# Nanobody mutations against a Bdellovibrionales arsenate reductase

The nanobody covers a mostly helical surface of arsenate reductase (glutaredoxin) from Bdellovibrionales, where leucines lie among charged and polar side chains from both ends of the sequence. Every structure and outcome here is a computed prediction, not an assay result.

Target sequence: MRDVIIFHNPKCSKSRETLELLKSNKIQPEIIEYLKTPLNKDKLLQLMALYKGDVRDFVRTKEDLFKELRPTITNKEEIATLLEKHPKLMERPLVVTSDRAAFGRPPEKVLELLT

Starting nanobody: QVKLEESGGGLVQAGGSLRLSCAASERASRVNFMAWFRQAPGAEREFVAVIYWSDGKIYYADSVKGRFTISRDNAKVTVYLQMNNLKREDTAVYFCAVELLPKDDSGGRARIYWGQGTQVTVSS

Predicted structure:
Amino acid sequence: MRDVIIFHNPKCSKSRETLELLKSNKIQPEIIEYLKTPLNKDKLLQLMALYKGDVRDFVRTKEDLFKELRPTITNKEEIATLLEKHPKLMERPLVVTSDRAAFGRPPEKVLELLT
Amino acid sequence: QVKLEESGGGLVQAGGSLRLSCAASERASRVNFMAWFRQAPGAEREFVAVIYWSDGKIYYADSVKGRFTISRDNAKVTVYLQMNNLKREDTAVYFCAVELLPKDDSGGRARIYWGQGTQVTVSS
């Protein structure tokens, strides 16, 4: 079985739906609640390295906190600094394997990782 | 045994259209969603579109938004993918997926089933 990690927020419906979808595909992921056990900058950079899309996808730019802070997010370092300080701005869920990452938006997108 | 019957693939010129269909051999009440994925030669499988059976909500991959339309026929337990303005990069095997609720609410978990795929080839 492939090692799978989900960075999970149980209060988020898409995060809950993605977790259940993984289980429906016979995957028991390691669950990390990143709001309770915050990710440091080095870990965030590692996660962004596994992601093939635009790293700005990691940031929930529609949140009121983001609009108040008006941060620069032009590179991985700025994004990692922001998300280490403000974990609630991290897009979720993030599903990660040893070599790839995808956001469960919609949840079914993570099935790409499990072929 | 759950069967998914995909059809509608073929060879088409760039700019053309194809309509894929996929029928599930199950009752509509068991279906949570039906979806399309694709896999080009030498590439990883890619999500294309999904439609939820209960409320009809639809999501598309960014790469196909505005060109592809997913739809369904509830009574026939069939999902469709209308593919317009096809490009060479749309060339792939297209797979249908269905998530089925358990037959018995007390004992099972929902399960995902995959079709065998239908080839779409877009020529210049």

Numbering runs sequentially along each chain, without an antibody scheme. Residues belong to the binder unless marked as the target's. Each mutant is made from, and compared with, the best design so far, called the parent.

Problem 1. K103, in CDR3, has no lasting target contact. How does K103→S affect the favourability of binding? Solution. Predicted favourability falls sharply, and the parent stays. No reliable binding arrangement emerges, which the contacts do not explain.

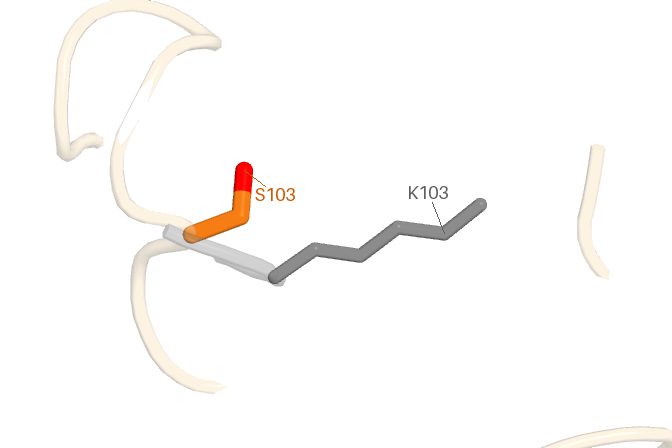
K103→S, with the old side chain gray and the new orange; target residues, blue in close-ups, are too distant to appear. Each close-up shows one of several predicted models, with close polar atoms joined by dashes; a bond that most other predictions lack is treated as absent in the text.

Problem 2. S54 in CDR2 makes no steady contact. In CDR3, A110 has a backbone hydrogen bond with target S24, and I112 rests against target L21, S24, N25 and L111. Is S54→E + A110→R + I112→L beneficial, detrimental or neutral? Solution. Beneficial, by prediction, and this becomes the parent. L112 forms a backbone-to-backbone hydrogen bond with target S24 and still meets target N25 and L111. R110 grazes target S24, E54 stays uninvolved, and framework F37 reaches target E108. Better seating of CDR3 may outweigh the salt bridges lost from E44 to target K52 and R109 to target E20, though no mutation can be credited alone.

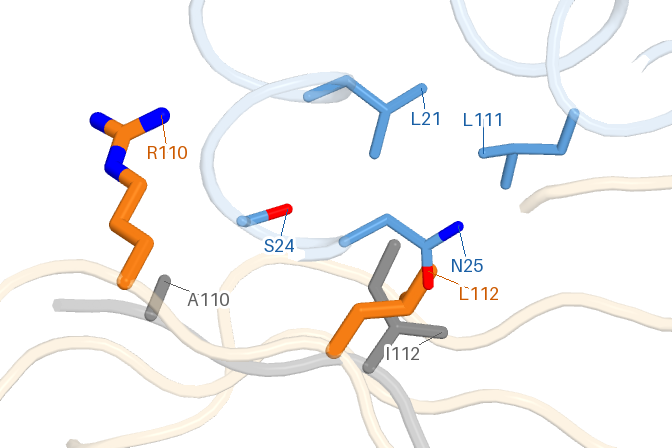
I112→L + A110→R with target L21, S24, N25 and L111.

Problem 3. E99, in CDR3, lies against target S24 and hydrogen-bonds to it. Does E99→L disrupt association? Solution. Yes, predicted association is severely disrupted, and the parent stays. The binder cannot be placed confidently, perhaps because leucine cannot accept a hydrogen bond from the serine.

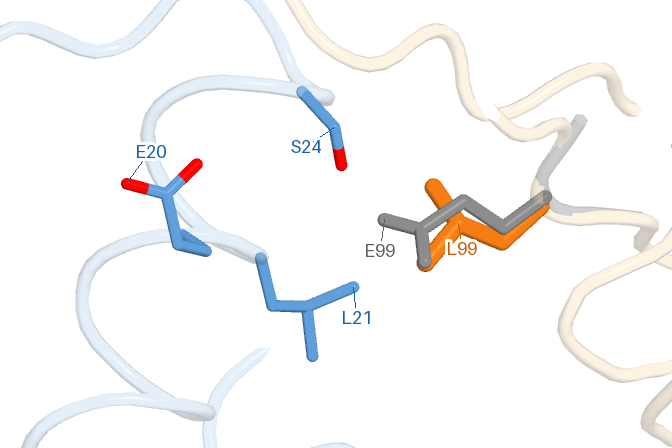
E99→L with target E20, L21 and S24.

Problem 4. E99 and L112 both bond to target S24, and L112 also touches target N25 and L111. Is E99→L + L112→V likely to make the binder stickier? Solution. No, it is predicted to be far less sticky, and is dropped. No dependable complex emerges. E99→L is already damaging alone, so valine's effect is unknown.

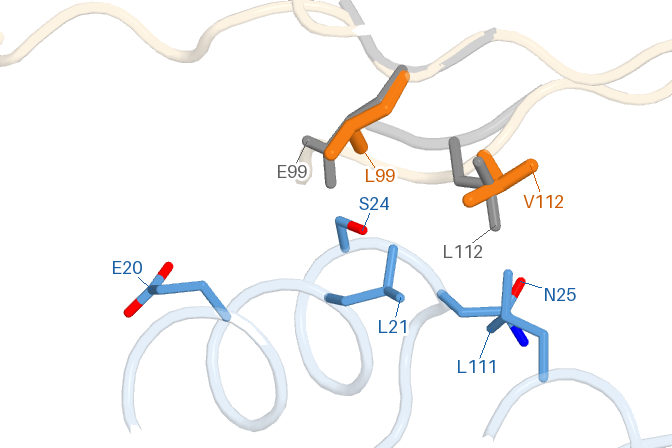
E99→L + L112→V with target S24, N25 and L111.

Problem 5. F33, in CDR1, lies against target L21 and E108, while L112 meets target S24, N25 and L111. How does F33→V + L112→T affect the favourability of binding? Solution. It drops steeply in the prediction, and the parent stays. Placement becomes uncertain. Valine may be too small to replace the ring, but the mutations are not separated.

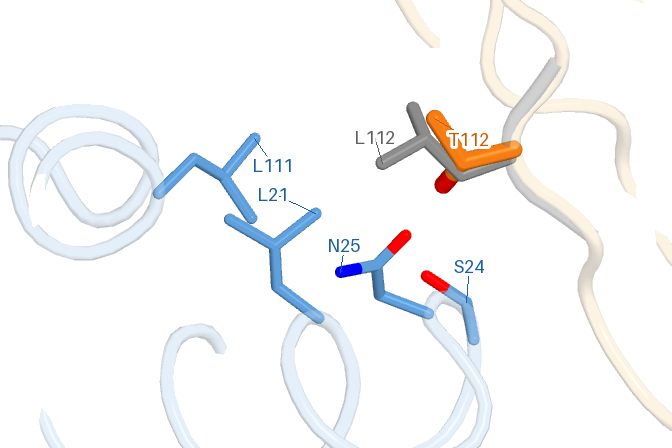
L112→T with target L21, S24, N25 and L111.

Problem 6. F33 touches target L21 and E108, E99 bonds to target S24, and R109 in CDR3 brushes target K23. Is F33→L + E99→Q + R109→S beneficial, detrimental or neutral? Solution. Strongly detrimental to predicted binding, so it is discarded. There is no trustworthy pose; losing the ring or either charge could be responsible.

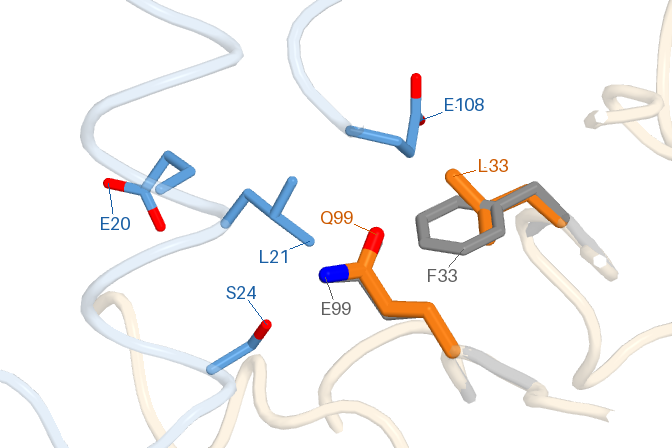
F33→L + E99→Q with target L21, S24 and E108.

Problem 7. E99 and L112 bond to target S24, while R111, also in CDR3, skims target K23, S24 and K26. Does E99→N + R111→K + L112→V disrupt association? Solution. Yes, modelled association suffers greatly, and the parent stays. No clear binding mode remains. Asparagine may be too short to replace glutamate, though the other mutations could contribute.

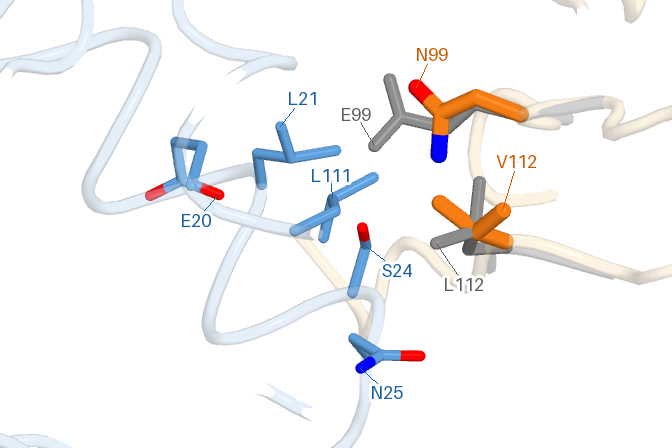
E99→N + L112→V with target S24, N25 and L111.

Problem 8. E99 hydrogen-bonds to target S24. Is E99→D likely to make the binder stickier? Solution. No, it is expected to be much less sticky, and glutamate stays. The complex is not confidently modelled. Aspartate keeps the charge but is a carbon shorter, suggesting that reach matters.

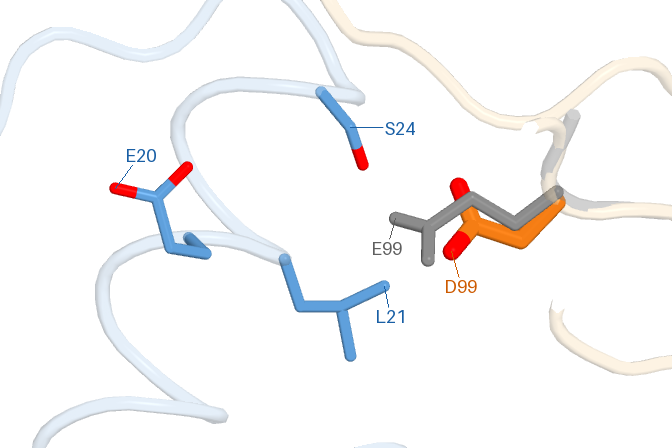
E99→D with target E20, L21 and S24.

Problem 9. Y52, in CDR2, leans on target E108 and hydrogen-bonds to it. How does Y52→R affect the favourability of binding? Solution. Predicted favourability goes up, making this the parent. R52 forms salt bridges with target E17 and E108; its long, positive side chain probably suits these neighbouring acids. Meanwhile F37 moves from target E108 to target E112, F47 stops packing against the latter, and L112 loses its backbone bond.

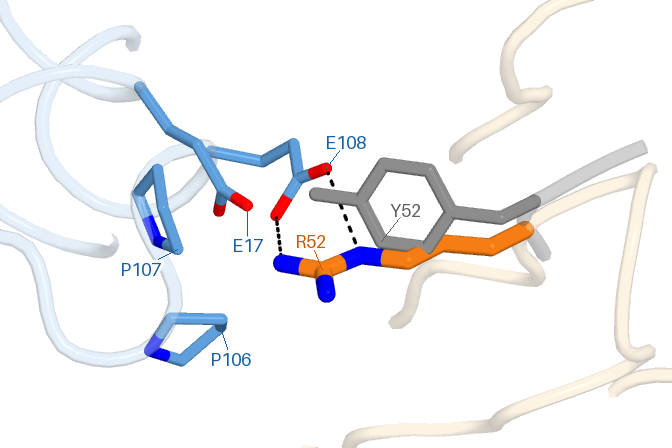
Y52→R with target E17, P106, P107 and E108.

Problem 10. L101, in CDR3, has no steady contact, and L112 rests on target N25 and L111. Is L101→R + L112→T beneficial, detrimental or neutral? Solution. Beneficial in the model, and both mutations carry forward. T112 gives up target L111 but hydrogen-bonds to target N25 and restores the backbone bond with target S24. R109 regains its bridge to target E20 and settles against target K23 and S24. Small, polar threonine plausibly suits this polar patch, although R101, still without contacts, may contribute.

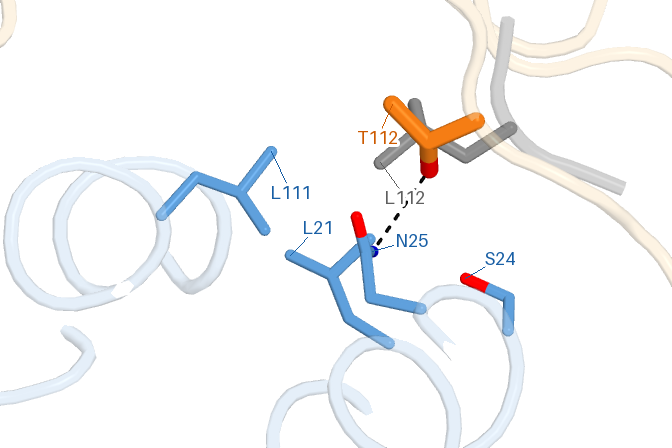
L112→T with target L21, S24, N25 and L111.

Problem 11. D104, in CDR3, has no regular partner on the target. Does D104→E disrupt association? Solution. No, predicted association is essentially unaffected, and the parent stays. E104 finds no partner either, so its extra length probably matters little.

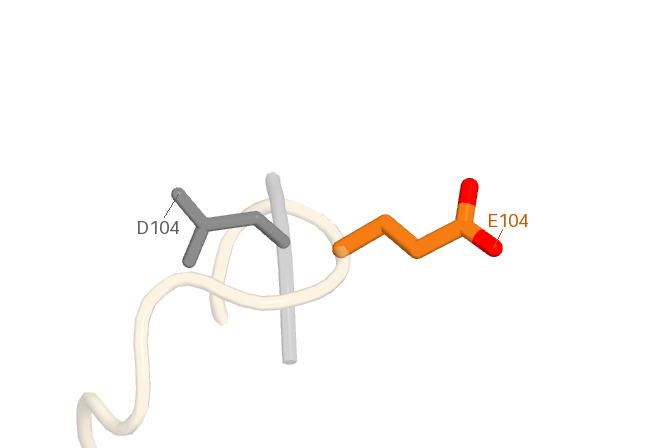
D104→E, with no target residue near enough to draw.

Problem 12. Y59 in CDR2 lies on target P106, R109 bridges to target E20, and R110 grazes target S24. Is Y59→G + R109→K + R110→Y likely to make the binder stickier? Solution. No, it is predicted to be far less sticky, and is dropped. The binder sits differently: G59 brushes target L114 and T115, the new lysine lacks steady contact, and Y110 meets target K109. Losing the ring on proline or the salt bridge may undo the original arrangement.

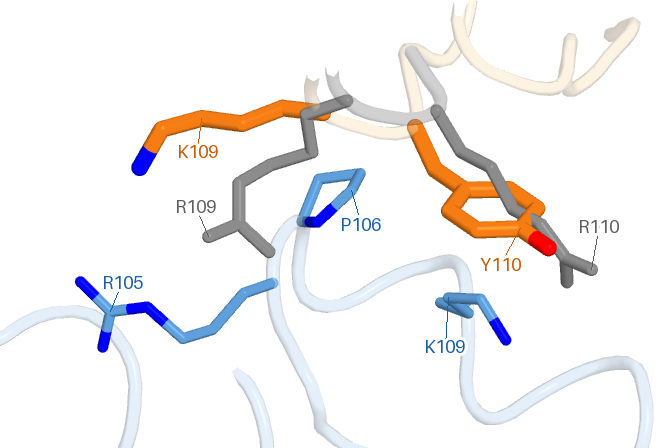
R109→K + R110→Y with target R105, P106 and K109.

Problem 13. F33 touches target L21 and E108, and T112 bonds to target S24 and N25. How does F33→L + T112→M affect the favourability of binding? Solution. Computed favourability falls sharply, and the parent stays. L33 misses target L21, M112 keeps the backbone bond but loses the hydrogen bond to target N25, and R109 loses its salt bridge. These losses seem to outweigh relief from the like-charge pairing of E44 with target D99.

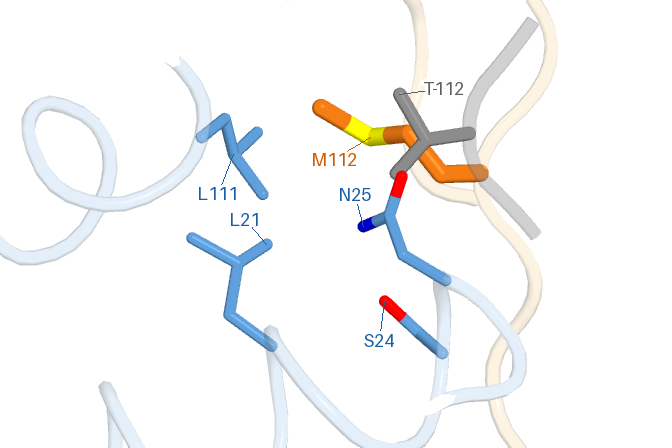
T112→M with target L21, S24, N25 and L111.

Problem 14. R30, in CDR1, makes no persistent target contact. Is R30→N beneficial, detrimental or neutral? Solution. Detrimental, by prediction, so arginine stays. N30 also lacks contacts, yet R109 loses its hold on target E20, K23 and S24. The effect may be indirect; local contacts do not explain it.

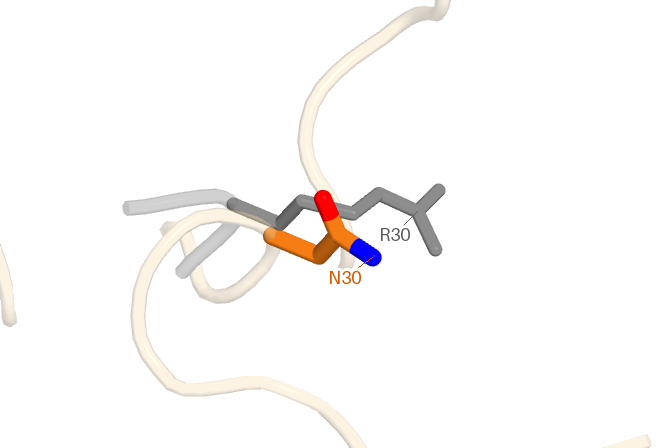
R30→N, with no target residue near enough to draw.

Problem 15. R52 bridges to target E17 and E108, R110 skims target S24, and R111 rests on target K26. Does R52→F + R110→L + R111→I disrupt association? Solution. Yes, severe disruption is predicted, and the parent stays. No credible placement emerges. Phenylalanine cannot form salt bridges, a plausible cause, though the other lost arginines may matter.

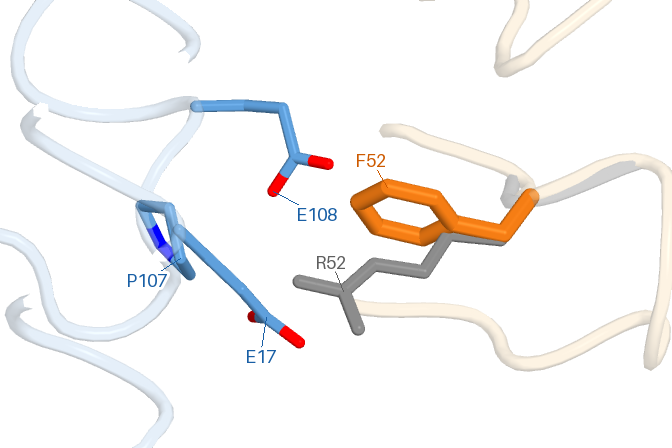
R52→F with target E17, P107 and E108.

Problem 16. R52 pairs with target E17 and E108, and R109 with target E20. Is R52→I + R109→Q likely to make the binder stickier? Solution. No, it is expected to be much less sticky, and both arginines stay. The binder shifts, I52 only grazes target E108, Q109 only grazes target K23, and T112 loses its backbone bond and packing. Removing the positive partners of these acids is the likely cause.

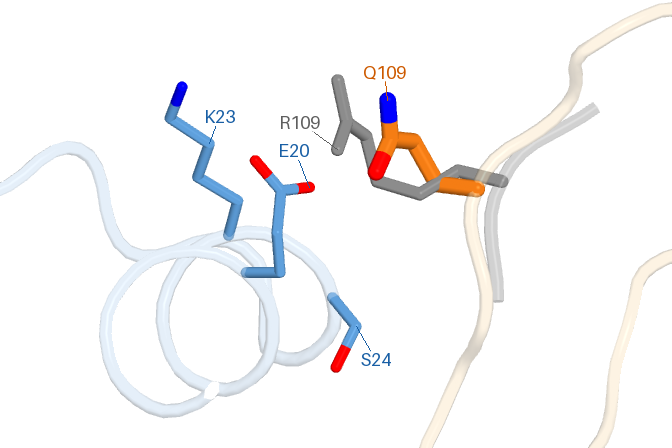
R109→Q with target E20, K23 and S24.

Problem 17. F33 covers target L21 and E108, and Y59 covers target P106. Is F33→W + Y59→L beneficial, detrimental or neutral? Solution. Highly detrimental in the model, so the parent stays. The binder's position becomes uncertain. Tryptophan may crowd its site, or leucine may fit the proline less well than a flat ring.

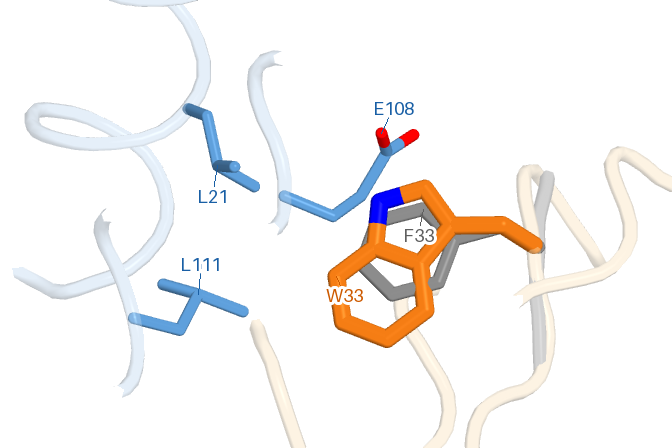
F33→W with target L21, E108 and L111.

Problem 18. T112 hydrogen-bonds to target N25 and the backbone of target S24. Does T112→Y disrupt association? Solution. Yes, predicted association is greatly weakened, and threonine stays. Y112 still bonds to target N25 and reaches target L111, while W114 gains target T115. However, the backbone bond disappears, F47 leaves target E108, and R109 leaves target E20 and K23. The bulky ring probably displaces CDR3.

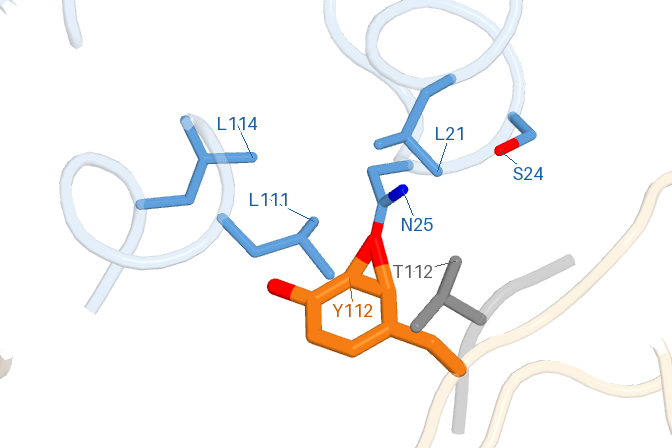
T112→Y with target S24, N25, L111 and L114.

The best design is mutant 10, carrying Y52→R + S54→E + L101→R + A110→R + I112→T relative to the start. Its predicted binding is far better than the starting nanobody's, with moderate confidence in the interface.

Final sequence: QVKLEESGGGLVQAGGSLRLSCAASERASRVNFMAWFRQAPGAEREFVAVIRWEDGKIYYADSVKGRFTISRDNAKVTVYLQMNNLKREDTAVYFCAVELRPKDDSGGRRRTYWGQGTQVTVSS

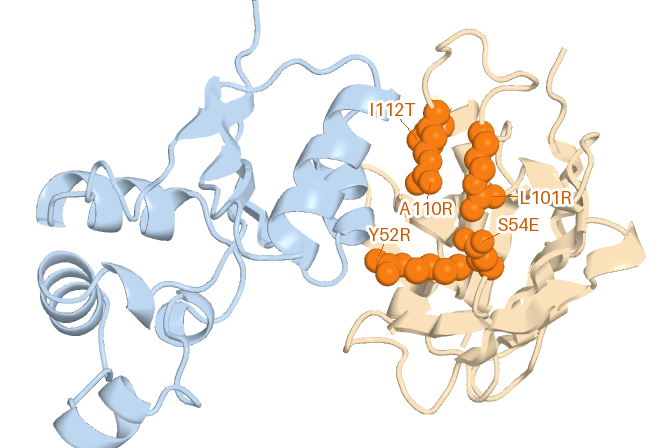
The final complex, target pale blue and binder pale orange, with mutated side chains as orange spheres.

The predictions favour arginines facing the target's acids: R52 for target E17 and E108, and, less certainly, R109 for target E20. Around target S24 and N25, they favour full-length glutamate at binder position 99 and a compact residue at 112, with threonine in the best design. Aromatic F33 on target L21 and Y59 on target P106 appear worth keeping, though neither is mutated alone. Framework F37, F47 and W114 supply further packing but are untested.

The predictions disfavour shortening E99 or making it hydrophobic, putting a bulky ring at binder position 112, and neutralising R52 and R109 together. They also caution against treating R30 and K103 as free to change merely because they lack target contacts.